Engineer: The target is a START-like domain-containing protein from Bacteroidota, and the site mixes aromatic side chains with many acidic ones. A binder has to cover greasy rings without stranding carboxylates away from water or a partner.

The target sequence is: MDRKKFKVEFLFRASPKIVYSFLSTPDNLTRWFCDDCNLVDGQFSFDWEGNEEIAFLLESQEDSYLRLQWEDFPDEYLEYKMSRSEVTAETILEITAFCDEDEVEEEKDFWATQMESLRRAMGG

The starting minibinder, 67 residues long, is: LRIFIRVRSIVEDDGILRVRLRFIFIDDDGTVTTADFTITGVFTDSELKFLFYLFLRSRRRRRRAAQ

In silico complex, binder last:
């Protein structure tokens, strides 16, 4: 199955600075993404029920952009990009990720549900 | 016998999640069978985190299992 890059966008009332902090700091990541988290020398360690996963922070620009690479799947990446909407002053979070060609709609649904969890952690 | 669980989709509507799962059974001679299930309900934050993890992990590791 061919791997397809896709993009999906979400709107948040929180500023880009706050959204960035919830995507990049261990204390905030544990509020929505994982049970425990550490970041050392550009290496994230995430834990779920005693299961550890490692991701590398490949590139970041504070309050604007970050790209992660899973240790066990280095051919692909997960990218977050933040900007302000010119119309509503809301933060636009663009997510770039990869999936099998026949799974794009399911991946978008997954991200929508995941982003609802993030929104709740930020207080709305 | 090896059993893999793939989270096929997670959709939320009015606070109720609908989660579609596929169980993949691989016996010792390599024969593969599958069964699909749908679970609906309200999930705790901890359960959601674990479901998200299973979704992410299953999509990364499927390729290695096929080799």
């Amino acid at each position: 199955m061919d791997r397809k890059k896709f993009k999906v966008e979400f709107l948040f009332r929180a500023s880009p600075k706050i959204v960035y902090s919830f995507l990049s700091t261990p204390d905030n990541l544990t509020r929505w993404f994982c049970d425990d988290c550490n970041l050392v020398d550009g290496q994230f360690s995430f834990d779920w029920e005693g299961n550890e996963e490692i991701a590398f922070l490949l590139e970041s620009q504070e309050d604007s952009y970050l790209r992660l690479q899973w240790e066990d799947f280095p051919d692909e990446y997960l990218e977050y990009k933040m900007s302000r909407s010119e119309v509503t002053a809301e933060t636009i979070l663009e997510i770039t990720a990869f999936c099998d060609e026949d799974e794009v709609e399911e991946e978008k649904d997954f991200w929508a549900t995941q982003m609802e969890s993030l929104r709740r952690a930020m207080g709305g | 016998l090896r059993i893999f669980i793939r989270v096929r989709s997670i959709v939320e509507d009015d606070g109720i999640l609908r989660v579609r799962l596929r169980f993949i059974f691989i016996d010792d001679d390599g024969t593969v069978t599958t069964a699909d299930f749908t679970i609906t309900g309200v999930f705790t934050d901890s359960e959601l985190k674990f479901l998200f993890y299973l979704f992410l992990r299953s999509r990364r590791r499927r390729r290695r299992a096929a080799q």

How do they meet?

Analyst: Every structure and binding effect here is computed, not measured. The binder's helix lays Phe52, Phe55 and Leu56 against the target's Phe110, while its arginines pair with target acids. The binder's first strand adds contacts along a target helix.

Engineer: What about the binder substitutions Ser46→Lys and Phe55→Tyr, both in the helix? Ser46 only grazes the target's Asp35 and Glu49, and Phe55 rests on target Glu107 and Phe110.

Analyst: The modelled interaction gets stronger, and both are kept. Lys46 forms salt bridges with Asp35 and Glu49, while Tyr55 preserves the ring packing and hydrogen-bonds to Glu107. Each gives acidic groups a partner, so either could be responsible.

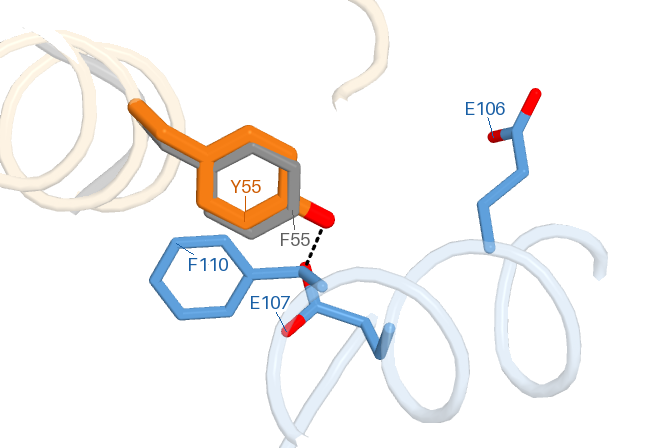
Phe55→Tyr beside target Glu107 and Phe110, with the old side chain gray, the new one orange and target residues blue. Each close-up shows one of several predicted models, with close polar atoms joined by dashes; a bond that most other predictions lack is treated as absent in the text.

Engineer: From there, Arg57→Tyr and Arg61→Gln? Arg57 brushes the target's Asn51 and Glu53, and Arg61 pairs with target Glu53 and Asp72.

Analyst: This variant is less likely to bind, by the model. Neither new residue holds a steady contact, and losing Arg61's salt bridges is the probable cost.

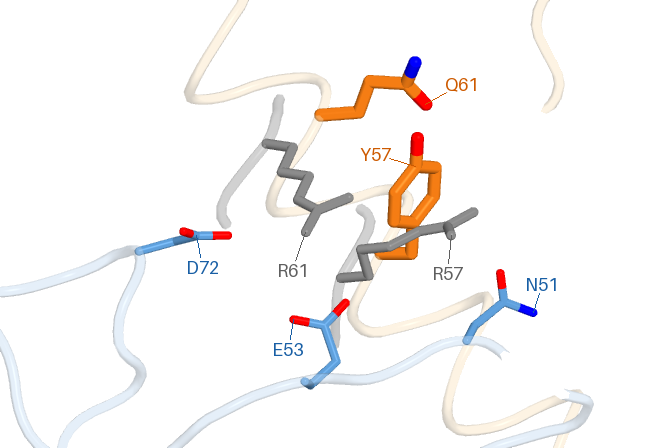
Arg61→Gln and Arg57→Tyr near target Asn51, Glu53 and Asp72.

Engineer: Take Arg6→Leu, Leu56→Gln and Arg60→Lys. Arg6, on the first strand, skims target Glu103. Leu56 touches target Phe110, while Arg60 bridges to target Glu53 and Asp72 and lies against Trp70 and Phe73.

Analyst: Predicted binding is about level, so none is adopted. Gln56 still meets Phe110, and Lys60 retains the arginine's partners except Asp72, which may explain the tolerance.

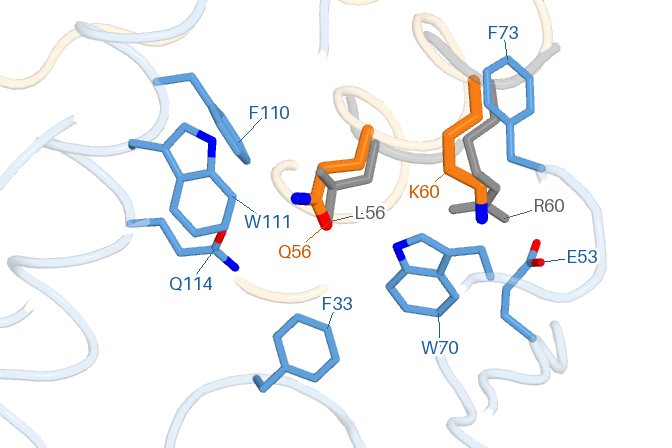
Arg60→Lys and Leu56→Gln among target Glu53, Trp70, Phe73 and Phe110.

Engineer: Suppose Arg60→Lys comes with Glu12→Thr and Leu56→Val instead. Glu12, on the first strand, touches target Thr113.

Analyst: The modelled interaction gets far weaker, with no reliable placement of the binder. Lys60 is tolerated in the previous combination, so suspicion falls on the other two. Valine is short and a poor helix former, but its effect isn't isolated.

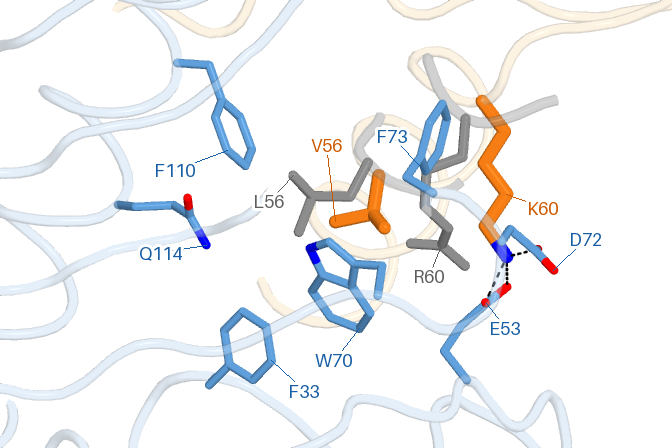
Arg60→Lys and Leu56→Val with target Glu53, Trp70, Asp72 and Phe110.

Engineer: And Lys46→Arg, Tyr53→Asp and Leu56→Phe? Lys46 has its salt bridges and Leu56 its Phe110 contact. The binder's Tyr53 lies against target Trp48 and Asn51 and hydrogen-bonds to target Glu53.

Analyst: Binding becomes much less likely, by the model, and the contacts are too uncertain to read. Replacing a ring with a negative charge beside a target glutamate looks unfavorable, though the other substitutions may contribute.

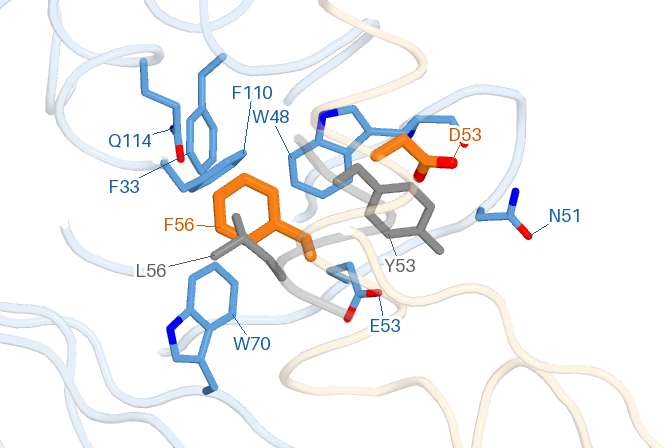
Tyr53→Asp and Leu56→Phe near target Trp48, Glu53 and Phe110.

Engineer: What happens with Phe37→Ala, Lys46→Ser and Tyr55→Phe? Phe37, on the third strand, has no steady target contact. The other two engage target Asp35, Glu49 and Glu107.

Analyst: The modelled interaction weakens. Ser46 hardly reaches its acids, and Phe55 cannot make the hydrogen bond. That supports the value of those polar contacts, although removing Phe37 could also disturb the binder's fold.

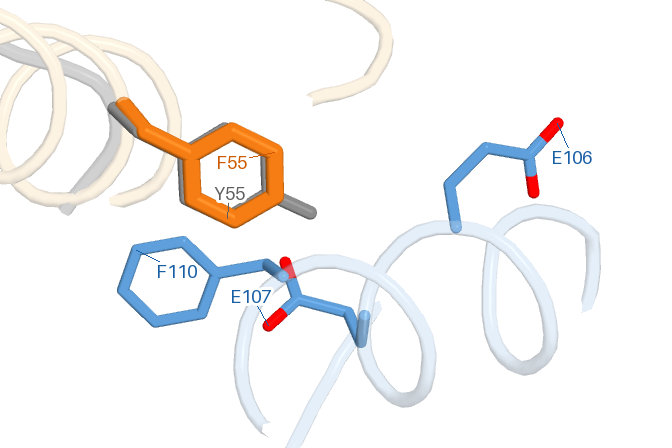
Tyr55→Phe beside target Glu106, Glu107 and Phe110.

Engineer: And Tyr55→Lys alone, replacing the ring on target Glu107 and Phe110 with a positive charge?

Analyst: By the model, it is less likely to bind, and no dependable arrangement emerges. Even beside an acid, charge apparently cannot stand in for the ring's packing and hydrogen bond.

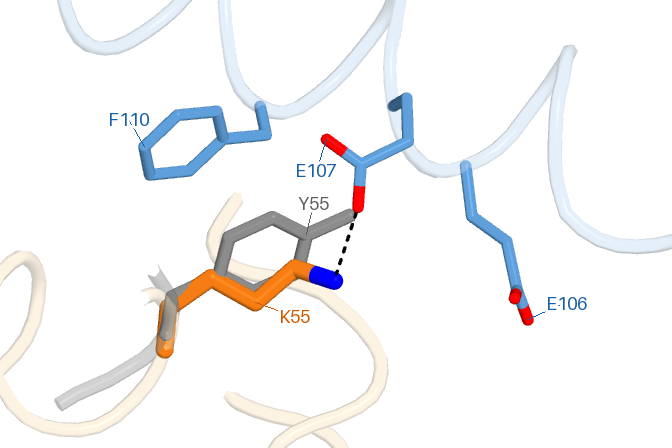
Tyr55→Lys beside target Glu106, Glu107 and Phe110.

Engineer: Consider Arg60→Ala with Arg61→Leu. Both arginines pair with target Glu53 and Asp72, and Arg60 also leans on target Trp70 and Phe73.

Analyst: The modelled interaction is much weaker, leaving the binder's position unresolved. Neither replacement can form a salt bridge, which suggests this acidic patch needs a positive partner.

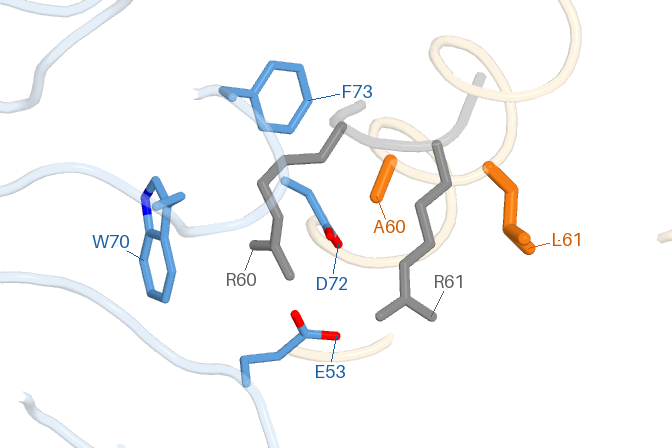
Arg60→Ala and Arg61→Leu near target Glu53, Trp70, Asp72 and Phe73.

Engineer: How about Ile10→Asn, Val11→Arg and Tyr53→Trp? On the first strand, Ile10 touches target Phe110 and Thr113, and Val11 touches target Asp109. Tyr53 sits against target Trp48, Asn51 and Glu53.

Analyst: The model makes binding less likely. The binder shifts, with Asn10 hydrogen-bonding to Asp109 and Arg11 meeting target Glu116. Trp53 keeps the tyrosine's contacts, so lost hydrophobic packing on the strand may be the cause, though the larger ring could matter too.

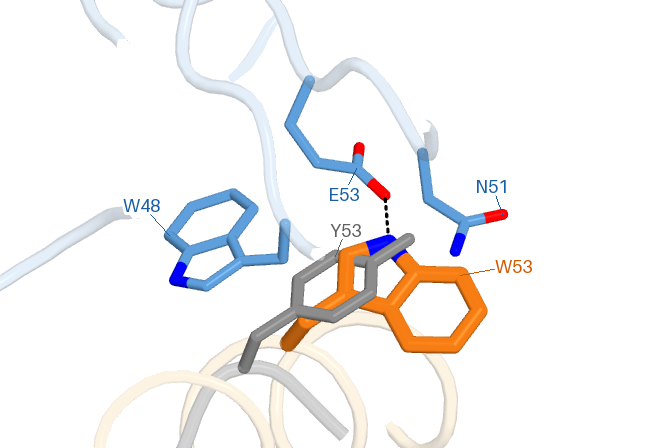
Tyr53→Trp against target Trp48, Asn51 and Glu53.

Engineer: What of Lys49→Val, Phe52→Tyr and Arg62→His in the helix? Lys49 hydrogen-bonds to the target backbone at Thr30 and Cys34 and lies along Trp32 and Phe33. Phe52 covers target Phe110, Thr113 and Gln114. Arg62 pairs with target Asp100 and Glu103, close to the target's Arg3.

Analyst: The modelled interaction weakens sharply, and no trustworthy complex forms. Valine's side chain cannot donate lysine's hydrogen bonds, a plausible cause, but all three remain suspects.

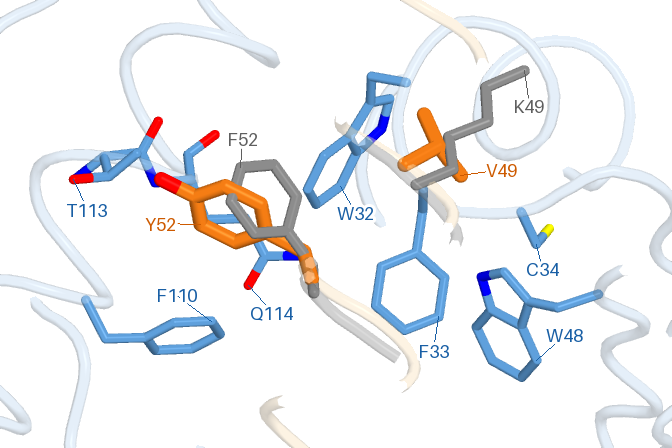
Lys49→Val and Phe52→Tyr, overlaid on the earlier design's pose, near target Trp32, Cys34, Phe110 and Gln114.

Engineer: And Phe52→Thr by itself, at that spot on target Phe110, Thr113 and Gln114?

Analyst: It is more likely to bind, by the model, and becomes the best design so far. Thr52 hydrogen-bonds to Gln114 and nestles against target Phe33 and Phe110. The binder's Leu56 now reaches target Trp48 and Trp70, although its Tyr53 loses a hydrogen bond. The smaller side chain probably lets the helix seat more snugly.

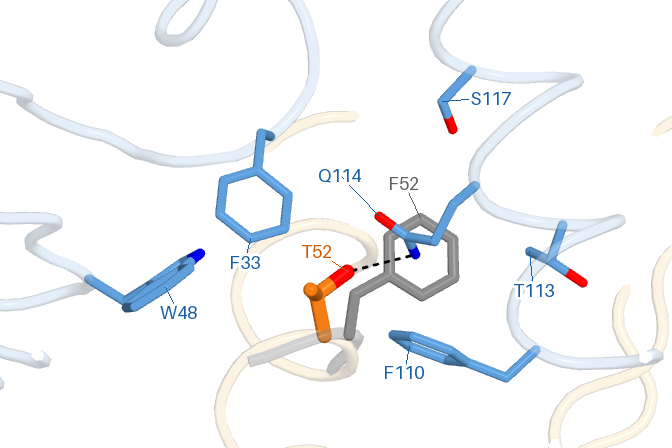
Phe52→Thr among target Phe33, Phe110 and Gln114.

Engineer: On that background, Lys49→Glu, Arg60→Tyr and Arg62→Met? Lys49 holds the target backbone, Arg60 pairs with target Glu53 and Asp72, and Arg62 with target Glu103.

Analyst: Binding is far less likely, by the model, which finds no convincing placement. Removing three positive charges and adding a negative one presumably suits this acidic surface poorly.

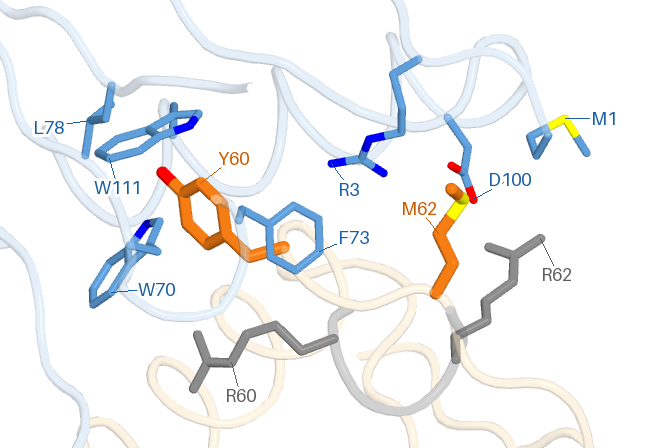
Arg60→Tyr and Arg62→Met, superimposed on the earlier design's pose, near target Trp70, Phe73 and Asp100.

Engineer: Take Tyr55→Phe, Arg57→Leu and Arg62→Lys. Tyr55 hydrogen-bonds to target Glu107, Arg57 has no stable partner, and Arg62 bridges to target Glu103.

Analyst: The modelled interaction gets weaker. Lys62 pairs with target Asp100 and Glu103, but Phe55 lacks the hydrogen bond, and the binder's Leu56 slips off target Phe33 and Phe110. Both variants that restore Phe55 lose ground, which points to the hydroxyl without proving it.

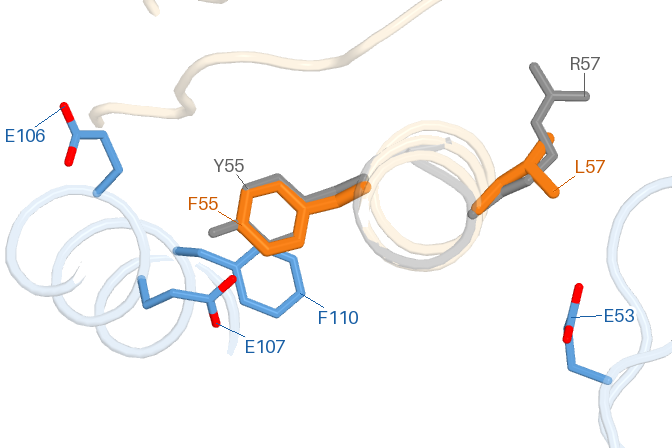
Tyr55→Phe and Arg57→Leu with target Glu53, Glu107 and Phe110.

Engineer: What if Arg62→Lys comes with Arg8→Lys and Asp45→Glu? Arg8, on the first strand, grazes target Glu106, and Asp45, in the helix, makes no lasting contact.

Analyst: The modelled interaction strengthens, and all three carry forward. Glu45 forms a salt bridge with target Arg120 and a hydrogen bond with target Ser117. Lys8 still only grazes, and Lys62 has no steady partner here, so glutamate's extra reach is the likeliest explanation, though it isn't tested alone.

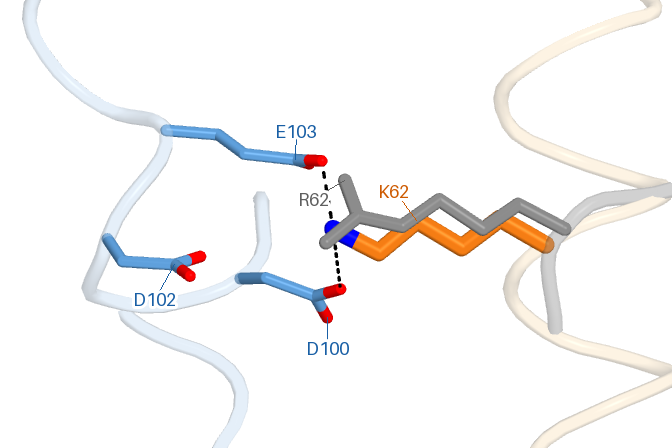
Arg62→Lys near target Asp100, Asp102 and Glu103.

Engineer: And Leu56→Phe alone? The leucine now sits among the target's Phe33, Trp48, Trp70 and Phe110.

Analyst: That variant is much less likely to bind, by the model. Phe56 touches Phe33 and Phe110 but neither tryptophan, and the binder's Thr52 loses Phe33. The rigid ring seems to fit poorly in this particular design.

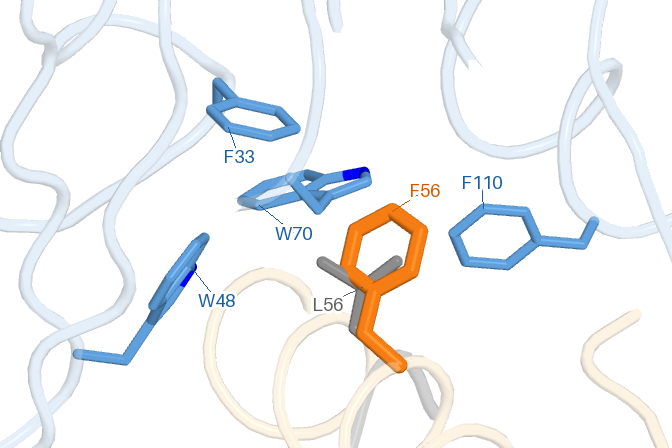
Leu56→Phe among target Phe33, Trp48, Trp70 and Phe110.

Engineer: What about Ala65→Leu, near the helix's end, where alanine has no regular target contact?

Analyst: The modelled interaction hardly changes, so the alanine stays. Leucine finds nothing to hold either.

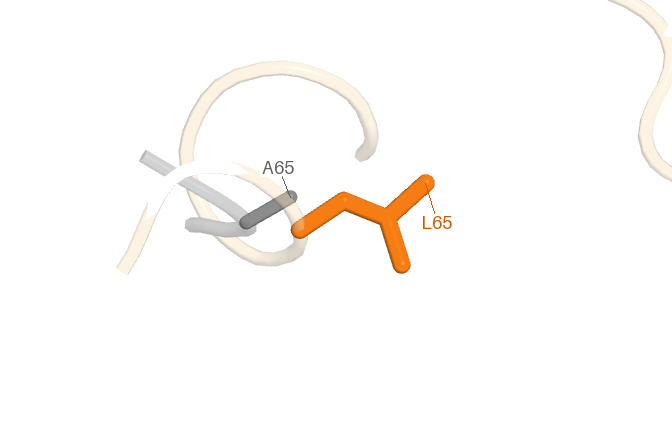
Ala65→Leu, with no target residue close enough to draw.

Engineer: And Ala65→Leu together with Arg6→Leu? Arg6 has no steady target partner in this design either.

Analyst: Binding becomes more likely, by the model, and both are kept. Neither leucine engages the target, but the binder's Lys8 and Lys62 gain salt bridges to target Glu103 and Asp102, respectively. Since Leu65 alone does little, Leu6 or the pairing may act indirectly.

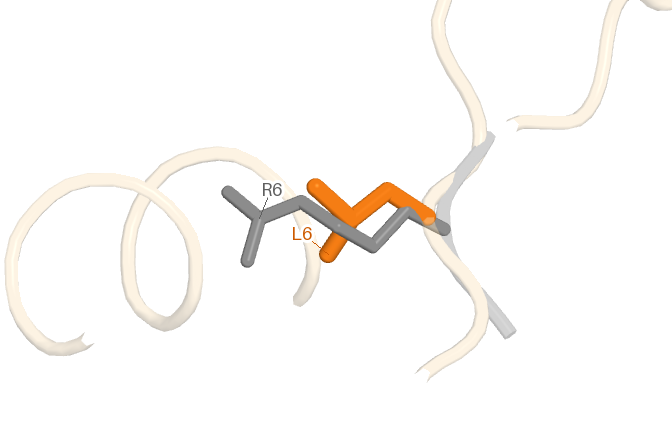
Arg6→Leu, with no target residue near enough to show.

Engineer: Consider Arg20→Thr, Ile26→Val and Leu56→Phe. On the second strand, Arg20 pairs with target Glu106 and Ile26 has no steady contact. Leu56 rests on target Trp48 and Trp70.

Analyst: The model rates binding about equally likely, so the best design so far stands. Thr20 gives up the salt bridge, while Phe56 reaches both tryptophans plus target Phe33 and Phe110. These effects may offset each other, and phenylalanine's fit appears to depend on the surrounding design.

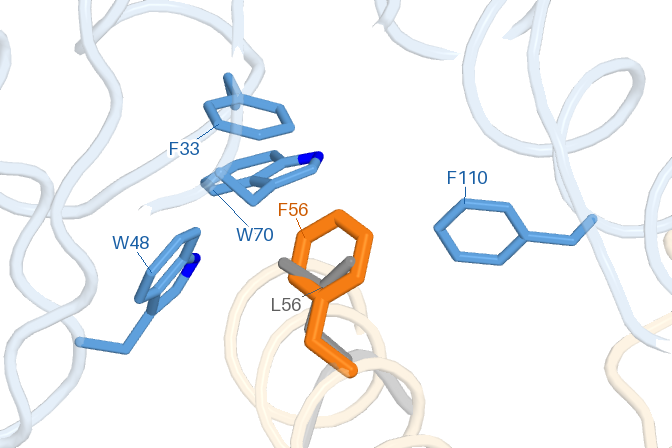
Leu56→Phe with target Phe33, Trp48, Trp70 and Phe110.

Engineer: How about Phe4→Tyr, Leu17→Thr and Thr31→Ser, one on each strand? Leu17 brushes target Thr113, and the others have no steady target contact.

Analyst: The modelled interaction gets stronger, and all three are retained. None of the new residues holds the target. Elsewhere, the binder's Phe50 gains packing against target Trp48, while its Glu12 loses target Thr113 and its Glu45 loses target Ser117. The contacts don't explain the gain.

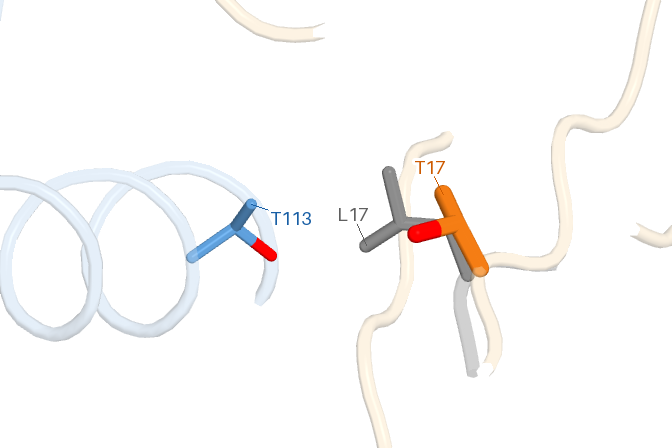
Leu17→Thr near target Thr113.

Engineer: Which design is best overall?

Analyst: That one, which is far more likely to bind than the starting design, by the model, and has a confidently predicted interface. Its sequence is: LRIYILVKSIVEDDGITRVRLRFIFIDDDGSVTTADFTITGVFTEKELKFLTYLYLRSRRRKRRLAQ

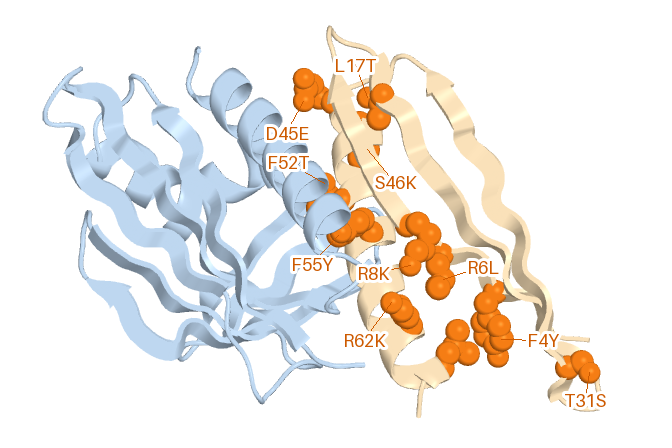
The final complex, with the target pale blue, the binder pale orange and side chains that differ from the start as orange spheres.

Engineer: So what does this target want from a binder?

Analyst: The predictions favor a helix that fits the aromatic patch and supplies partners for the surrounding acids. At its center, they favor small, polar Thr52 hydrogen-bonding to target Gln114, and Leu56 against target Trp48 and Trp70. Binder position 53 suits an aromatic ring against target Trp48, and position 55 a tyrosine, which packs against target Phe110 and hydrogen-bonds to Glu107.

Around that center, they favor Lys49 on the target backbone, Lys46 by target Asp35 and Glu49, and positive side chains from binder positions 59 to 64 facing the acids, including target Glu53, Asp72 and Glu103. The target's Arg120 calls for the opposite charge, supplied by the binder's Glu12 and Glu45.

The predictions argue against stripping those positive charges, putting acids at binder positions 49 or 53, or removing Tyr55's ring or hydroxyl, though much of that evidence comes from combined substitutions. Phenylalanine is less favorable than threonine at 52, and at 56 it is a risk that depends on the rest of the binder.